Antibody variants against a MAT1 centre domain protein

The starting design is an antibody Fv that sits against a largely helical surface of the Cdk-activating kinase assembly factor MAT1 centre domain-containing protein from Eubacteriales. All structures and outcomes here are computed predictions, and none has been confirmed by experiment.

Target sequence, possibly one domain of the protein: MCLKQKGRETLQGNVIDSWEERLRLTLDHFRNENMADFRKNSEAYRRLVREEEEAYAKLDTLNLTEEQREIIEEAFEAQSAAEAEYATESYFCGIADCIRFLKYIEGPRGE

Starting design: VH: EVQLVESGGGLVQPGGSLRLSCAASGFTFEYKTMNWVRQAPGKGLEWVGQIKKISDSYTTHYAESVKGRFTISRDDSKNSLYLQMNSLKTEDTAVYYCARDGPMPTNRLDYWGQGTTVTVSS VL: DIVMTQTPLSLSVTPGQPASISCKSSQSLVDDPEFNRLNWVLQKPGQSPQRLIYEASKRSSGVPDRFSGSGSGTDFTLKISRVEAEDVGVYYCMQVLDGGTFGQGTKLEIK

Binder residues carry the prefix H: for the heavy chain or L: for the light chain, and target residues have no prefix. Numbering runs sequentially along each chain.

In CDR-H3, H:P103 and H:M104 lie against Y56, F76 and the surrounding glutamates. In CDR-H1, H:T28 hydrogen-bonds to E74 and H:Y31 covers E77, A78 and A81. Salt bridges join H:K53 to E77 and H:R100 to E70, while CDR-L1 reaches R46, R50 and E53. Each trial edits the best design so far, called the incumbent, and is compared with it.

Trial 1 makes the edit H:Y111R in CDR-H3, where the tyrosine only grazes E66 and E70. Predicted affinity increases, and the variant becomes the incumbent. The arginine forms salt bridges with both glutamates, and the acidic H:D110 no longer sits close to E70. The likely benefit is that a marginal aromatic contact gives way to complementary charge.

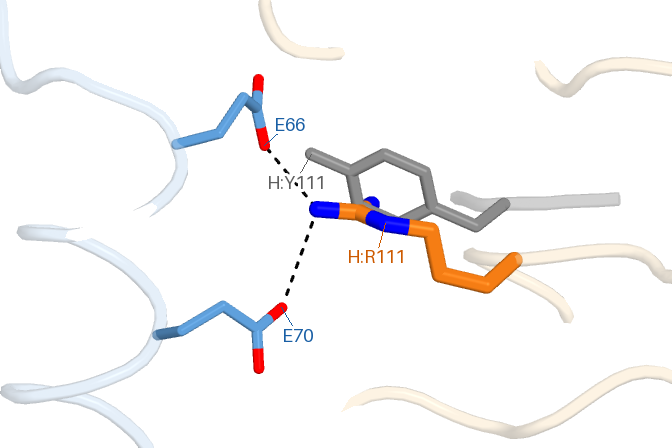
H:Y111R beside E66 and E70, with the old side chain in gray, the new one in orange and target residues in blue. Here and below, any dashes link polar atoms that lie close in one sampled model; the text goes by what most predictions agree on, which may be fewer bonds.

Trial 2 tests H:N107R, replacing a CDR-H3 asparagine that hydrogen-bonds to Y56. The variant is expected to be a stronger binder, and the edit is carried forward. The arginine rests against Y56, and elsewhere L:R37 gains a salt bridge with E53. Extra positive charge may suit this generally acidic surface, but the new side chain also approaches the positive R69, so its own contacts do not clearly explain the gain.

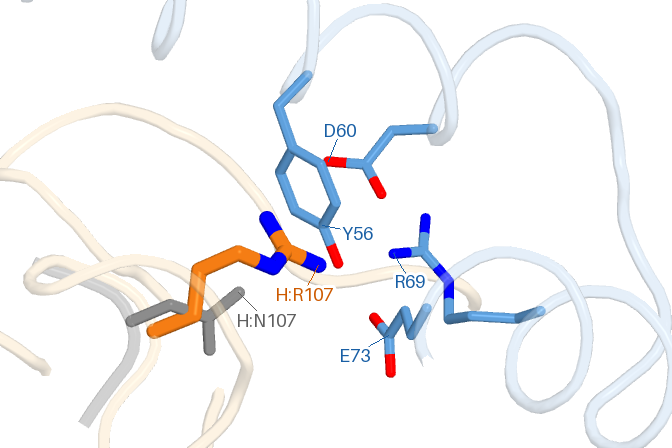
H:N107R with target residues Y56, D60, R69 and E73.

Trial 3 combines H:K32R, H:S55A and L:F35W. In the incumbent, the CDR-H1 lysine pairs with E77, the CDR-H2 serine brushes A84, and the CDR-L1 phenylalanine lies against R50 and E53. By the model, the combination is more likely to bind, and all three edits enter the incumbent.

H:R32 now forms salt bridges with E70, E73 and E74 while lying along E77. H:A55 meets S80, and L:W35 contacts E53 and E54. Arginine's broad guanidinium group can engage several carboxylates at once, which makes it a plausible source of the gain, although this trial cannot divide the credit.

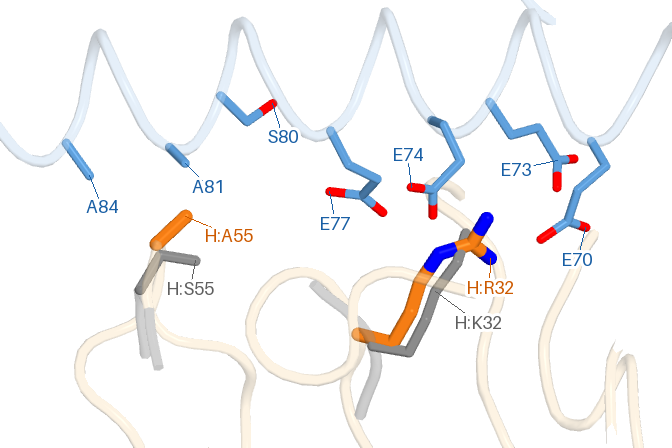
H:K32R and H:S55A with target residues E70, E73, E74, E77, S80 and A84.

Trial 4 applies L:W35F, taking away the tryptophan that contacts E53 and E54. Predicted affinity is essentially unchanged, so the incumbent keeps its tryptophan. The phenylalanine returns to R50 and E53. Either aromatic ring seems adequate here, which suggests that the gain in trial 3 comes mainly from one or both heavy-chain edits.

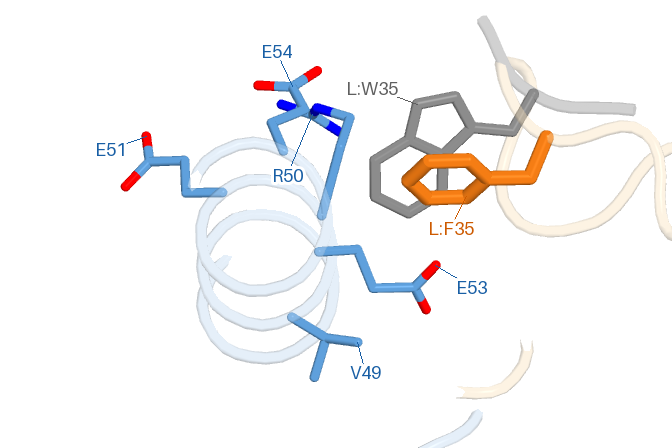
L:W35F near target residues R50, E53 and E54.

Trial 5 introduces H:P103K at the CDR-H3 proline nestled among Y56, E73, F76 and E77. Predicted affinity decreases, and the proline stays. The lysine keeps those neighbours and adds a salt bridge with E77 and a hydrogen bond to S80, but the adjacent H:M104 loses contact with E52, and CDR-H2 loses hydrogen bonds to the target. Proline restricts the backbone and may hold the loop in a useful shape that the added polar contacts cannot make up for.

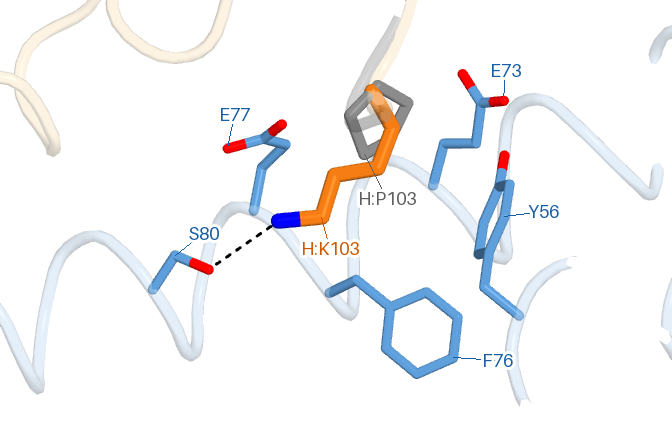
H:P103K among target residues Y56, E73, F76, E77 and S80.

Trial 6 brings together H:I54R, H:R107Q and L:W35F. The CDR-H2 isoleucine scarcely reaches A81, and the tryptophan contacts E53 and E54. H:R107 lies on Y56 near R69 and, in this incumbent, also pairs with E73. The result is expected to be a stronger binder and becomes the incumbent, with all three edits.

H:R54 forms salt bridges with E21 and E85, despite the nearby R24. H:Q107 keeps the Y56 contact without placing a positive charge beside R69, and H:R100 picks up a salt bridge with E73. L:F35 again meets R50 and E53. Since that edit makes little difference in trial 4, the gain probably comes from the new salt bridges, the relief of repulsion, or both.

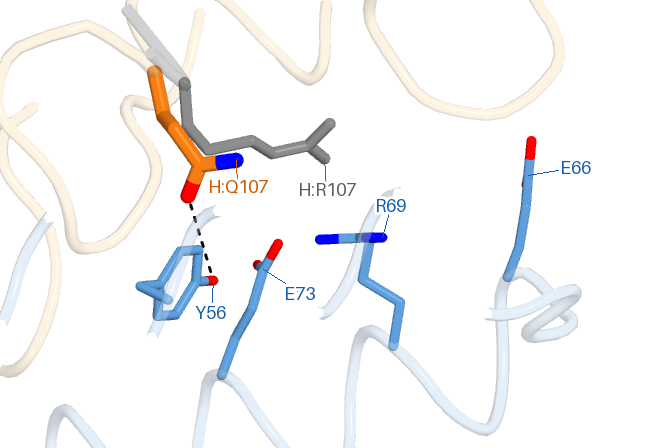
H:R107Q with target residues Y56, E66, R69 and E73.

Trial 7 makes the edit L:D32Y in CDR-L1, where the aspartate forms a salt bridge with R46. The model finds the variant about as likely to bind as the incumbent, which is retained. The tyrosine lies against R46 and V49, so added surface contact may roughly repay the lost charge pair.

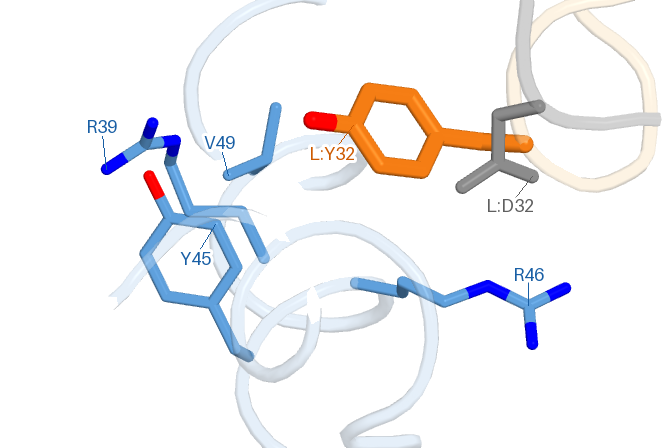
L:D32Y with target residues R39, Y45, R46 and V49.

Trial 8 combines H:Y31R, H:R54H and L:R37Y. The tyrosine covers E77, A78 and A81, H:R54 pairs with E21 and E85, and L:R37 in CDR-L1 pairs with E53. Predicted affinity decreases sharply, and none of the edits is kept.

H:R31 touches the same residues as the tyrosine without forming a salt bridge. H:H54 only skims L25, and L:Y37 makes no lasting contact. Nearby, H:R32 gains a salt bridge with E77 but loses those with E70 and E74. The loss of charge pairs at several sites is a likely cause, though no single edit can be blamed.

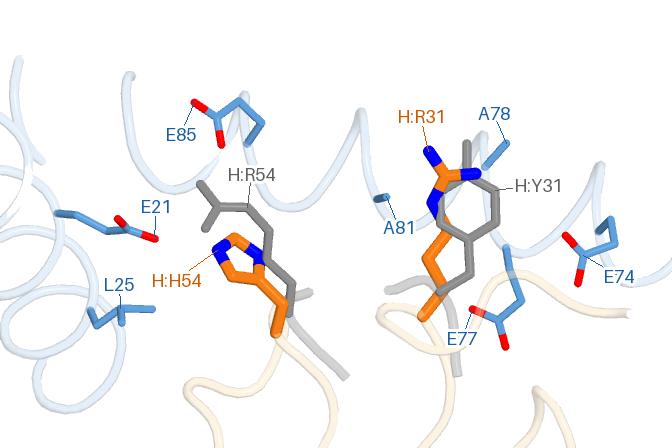
H:Y31R and H:R54H with target residues E21, L25, E77, A78, A81 and E85.

Trial 9 tests L:D32G, again replacing the aspartate that pairs with R46. Predicted affinity holds about level, and the incumbent stands. Glycine has no side chain and makes only faint contact with R46. Taken with the tyrosine result, this suggests that the position contributes little overall, whether through charge or through packing.

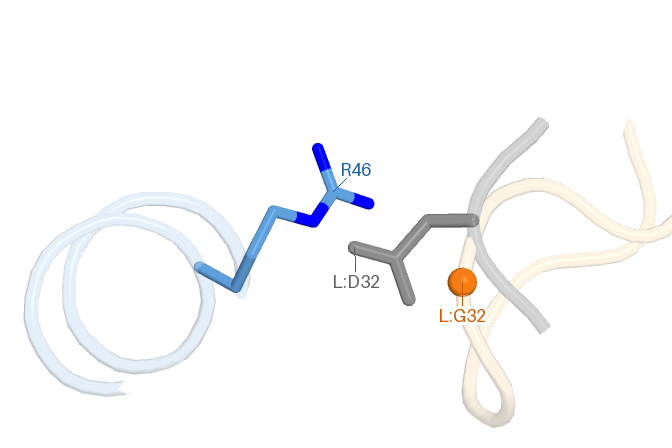
L:D32G beside target residue R46.

Trial 10 applies H:M104R to the CDR-H3 methionine that lies against E52, E53, Y56 and F76. This variant is expected to be a weaker binder and is set aside. The arginine forms salt bridges with E52 and E53 and still touches Y56, but it leaves F76. The pairs between H:R32 and E74 and between H:R100 and E73 also disappear. Despite its acidic neighbours, this site seems to prefer a flexible nonpolar side chain against the aromatic rings.

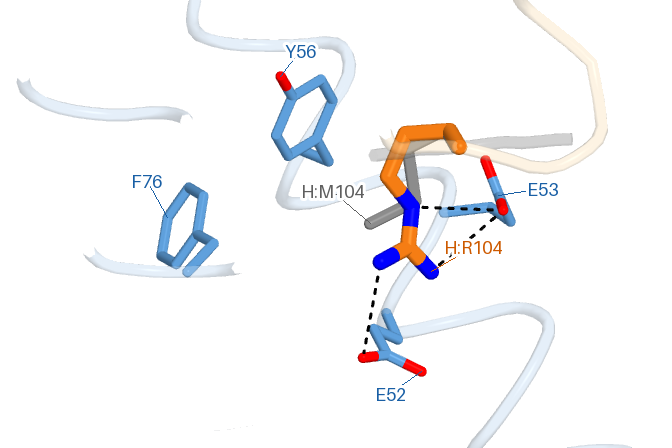
H:M104R among target residues E52, E53, Y56 and F76.

Trial 11 joins H:R100E, H:R111Y and L:E34D. All three old residues form salt bridges: H:R100 with E70 and E73, H:R111 with E70, and L:E34 in CDR-L1 with R50. By the model, the variant is far less likely to bind, and the incumbent is unchanged.

Neither H:E100 nor L:D34 holds a stable contact with the target, while H:Y111 rests on E66 and E70 and hydrogen-bonds to the latter. Removing two positive charges and adding a negative one beside a glutamate cluster is probably costly, in agreement with trial 1. The shorter aspartate may also fail to reach R50, but the separate effects are unresolved.

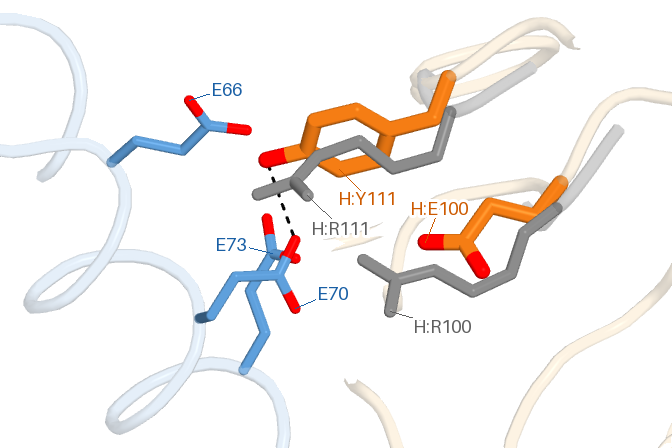
H:R111Y and H:R100E with target residues E66, E70 and E73.

Trial 12 makes the edit H:A55D, at an alanine in light contact with S80, A81 and A84. Predicted affinity decreases, so alanine is retained. The aspartate sits against A84 and gains no salt bridge. A carboxylate probably pays to shed water beside these small, uncharged residues and receives little in return.

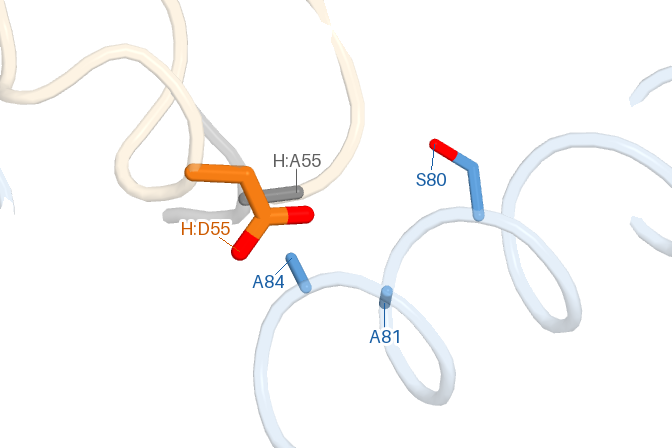
H:A55D facing target residues S80, A81 and A84.

Trial 13 combines H:R54K, H:M104H and L:R37L. Beforehand, H:R54 pairs with E21 and E85, the methionine contacts E52, E53, Y56 and F76, and L:R37 pairs with E53. A weaker binder is expected, and the edits are dropped.

The histidine keeps the methionine's neighbours, but the lysine only just reaches E85 and the leucine has no consistent partner. Lost salt bridges offer a plausible explanation, although the more polar residue at H:104 may contribute too. In this variant, lysine preserves arginine's charge without reproducing its contacts.

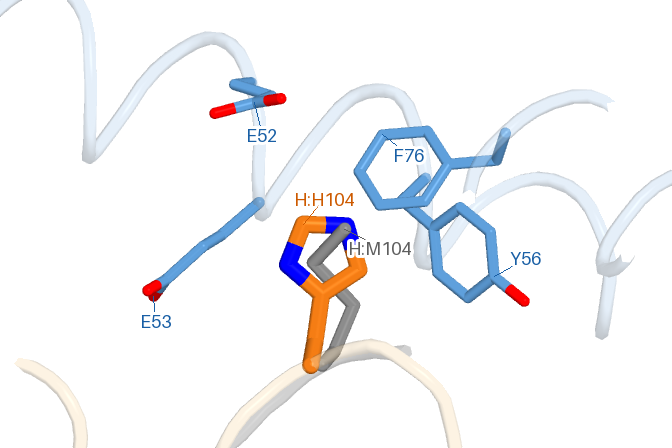
H:M104H among target residues E52, E53, Y56 and F76.

Trial 14 tests H:A55M, replacing the alanine that lightly touches S80, A81 and A84. The model rates the variant less likely to bind, and alanine again stays. Methionine makes fuller contact with all three residues, so the contacts alone do not explain the loss. Together with the aspartate result, it suggests that this position has room for only a small side chain.

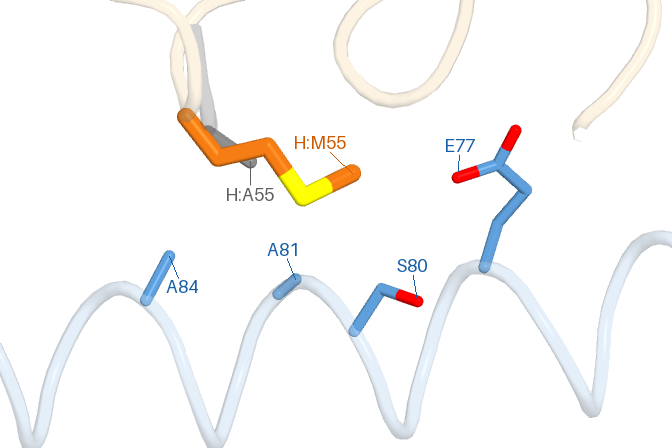
H:A55M with target residues E77, S80, A81 and A84.

Trial 15 groups H:Y31R, H:P103V and H:M104H. The tyrosine covers E77, A78 and A81, while the proline and methionine share Y56 and F76 and touch the neighbouring glutamates. Predicted affinity decreases by a large margin, and the incumbent remains.

H:R31 no longer reaches A78. H:V103 gains a backbone hydrogen bond to E73 but leaves Y56, and H:H104 gains a hydrogen bond to E52 but leaves F76. H:T28 also loses its hydrogen bonds to E74, and H:R32 its salt bridge with E73. Together, the edits appear to loosen the fit of both CDR-H1 and CDR-H3.

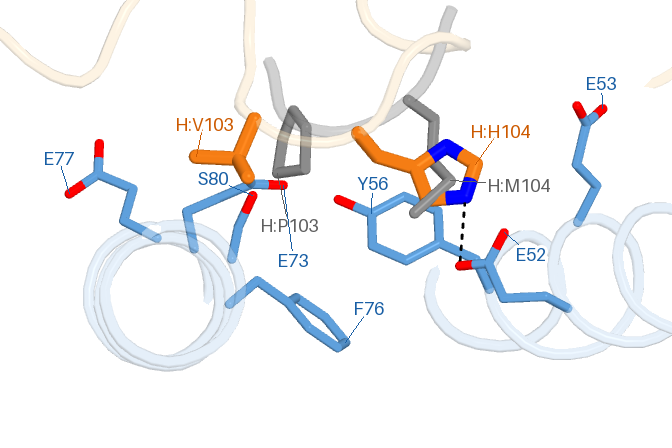
H:M104H and H:P103V with target residues E52, E53, Y56, E73, F76 and E77.

The best design overall is the incumbent from trial 6: VH: EVQLVESGGGLVQPGGSLRLSCAASGFTFEYRTMNWVRQAPGKGLEWVGQIKKRADSYTTHYAESVKGRFTISRDDSKNSLYLQMNSLKTEDTAVYYCARDGPMPTQRLDRWGQGTTVTVSS VL: DIVMTQTPLSLSVTPGQPASISCKSSQSLVDDPEFNRLNWVLQKPGQSPQRLIYEASKRSSGVPDRFSGSGSGTDFTLKISRVEAEDVGVYYCMQVLDGGTFGQGTKLEIK

It differs from the start by H:K32R, H:I54R, H:S55A, H:N107Q and H:Y111R, with the light chain back at its starting sequence. It is expected to be a much stronger binder than the start, and its interface is predicted with confidence.

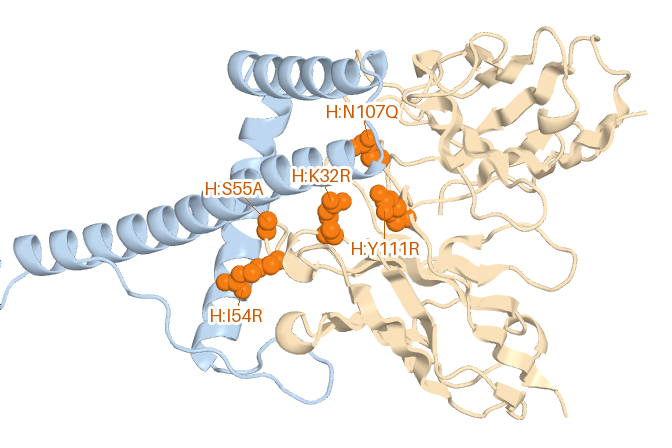
The whole final complex, with the target in pale blue, the binder in pale orange and the side chains that differ from the start as orange spheres.

Against this target, the predictions favor a nonpolar center surrounded by well-placed arginines. Proline at H:103 and methionine at H:104 cover Y56 and F76, supported by a neutral glutamine at H:107. Arginines at H:32, H:100 and H:111 engage the cluster of E70, E73 and E74, while those at H:54 and L:37 reach E21 and E85, and E53, respectively. Tyrosine at H:31 and a small residue at H:55 fit the helix around A81. Several of these preferences rest on grouped edits, with the most direct evidence at H:55, H:103, H:104 and H:111. There is more freedom at L:32, and L:35 accepts either phenylalanine or tryptophan.

The predictions disfavor removing the arginines that face the glutamate cluster, placing an acidic or bulky residue at H:55, and trading the central proline or methionine for a positive side chain, even when it forms new salt bridges.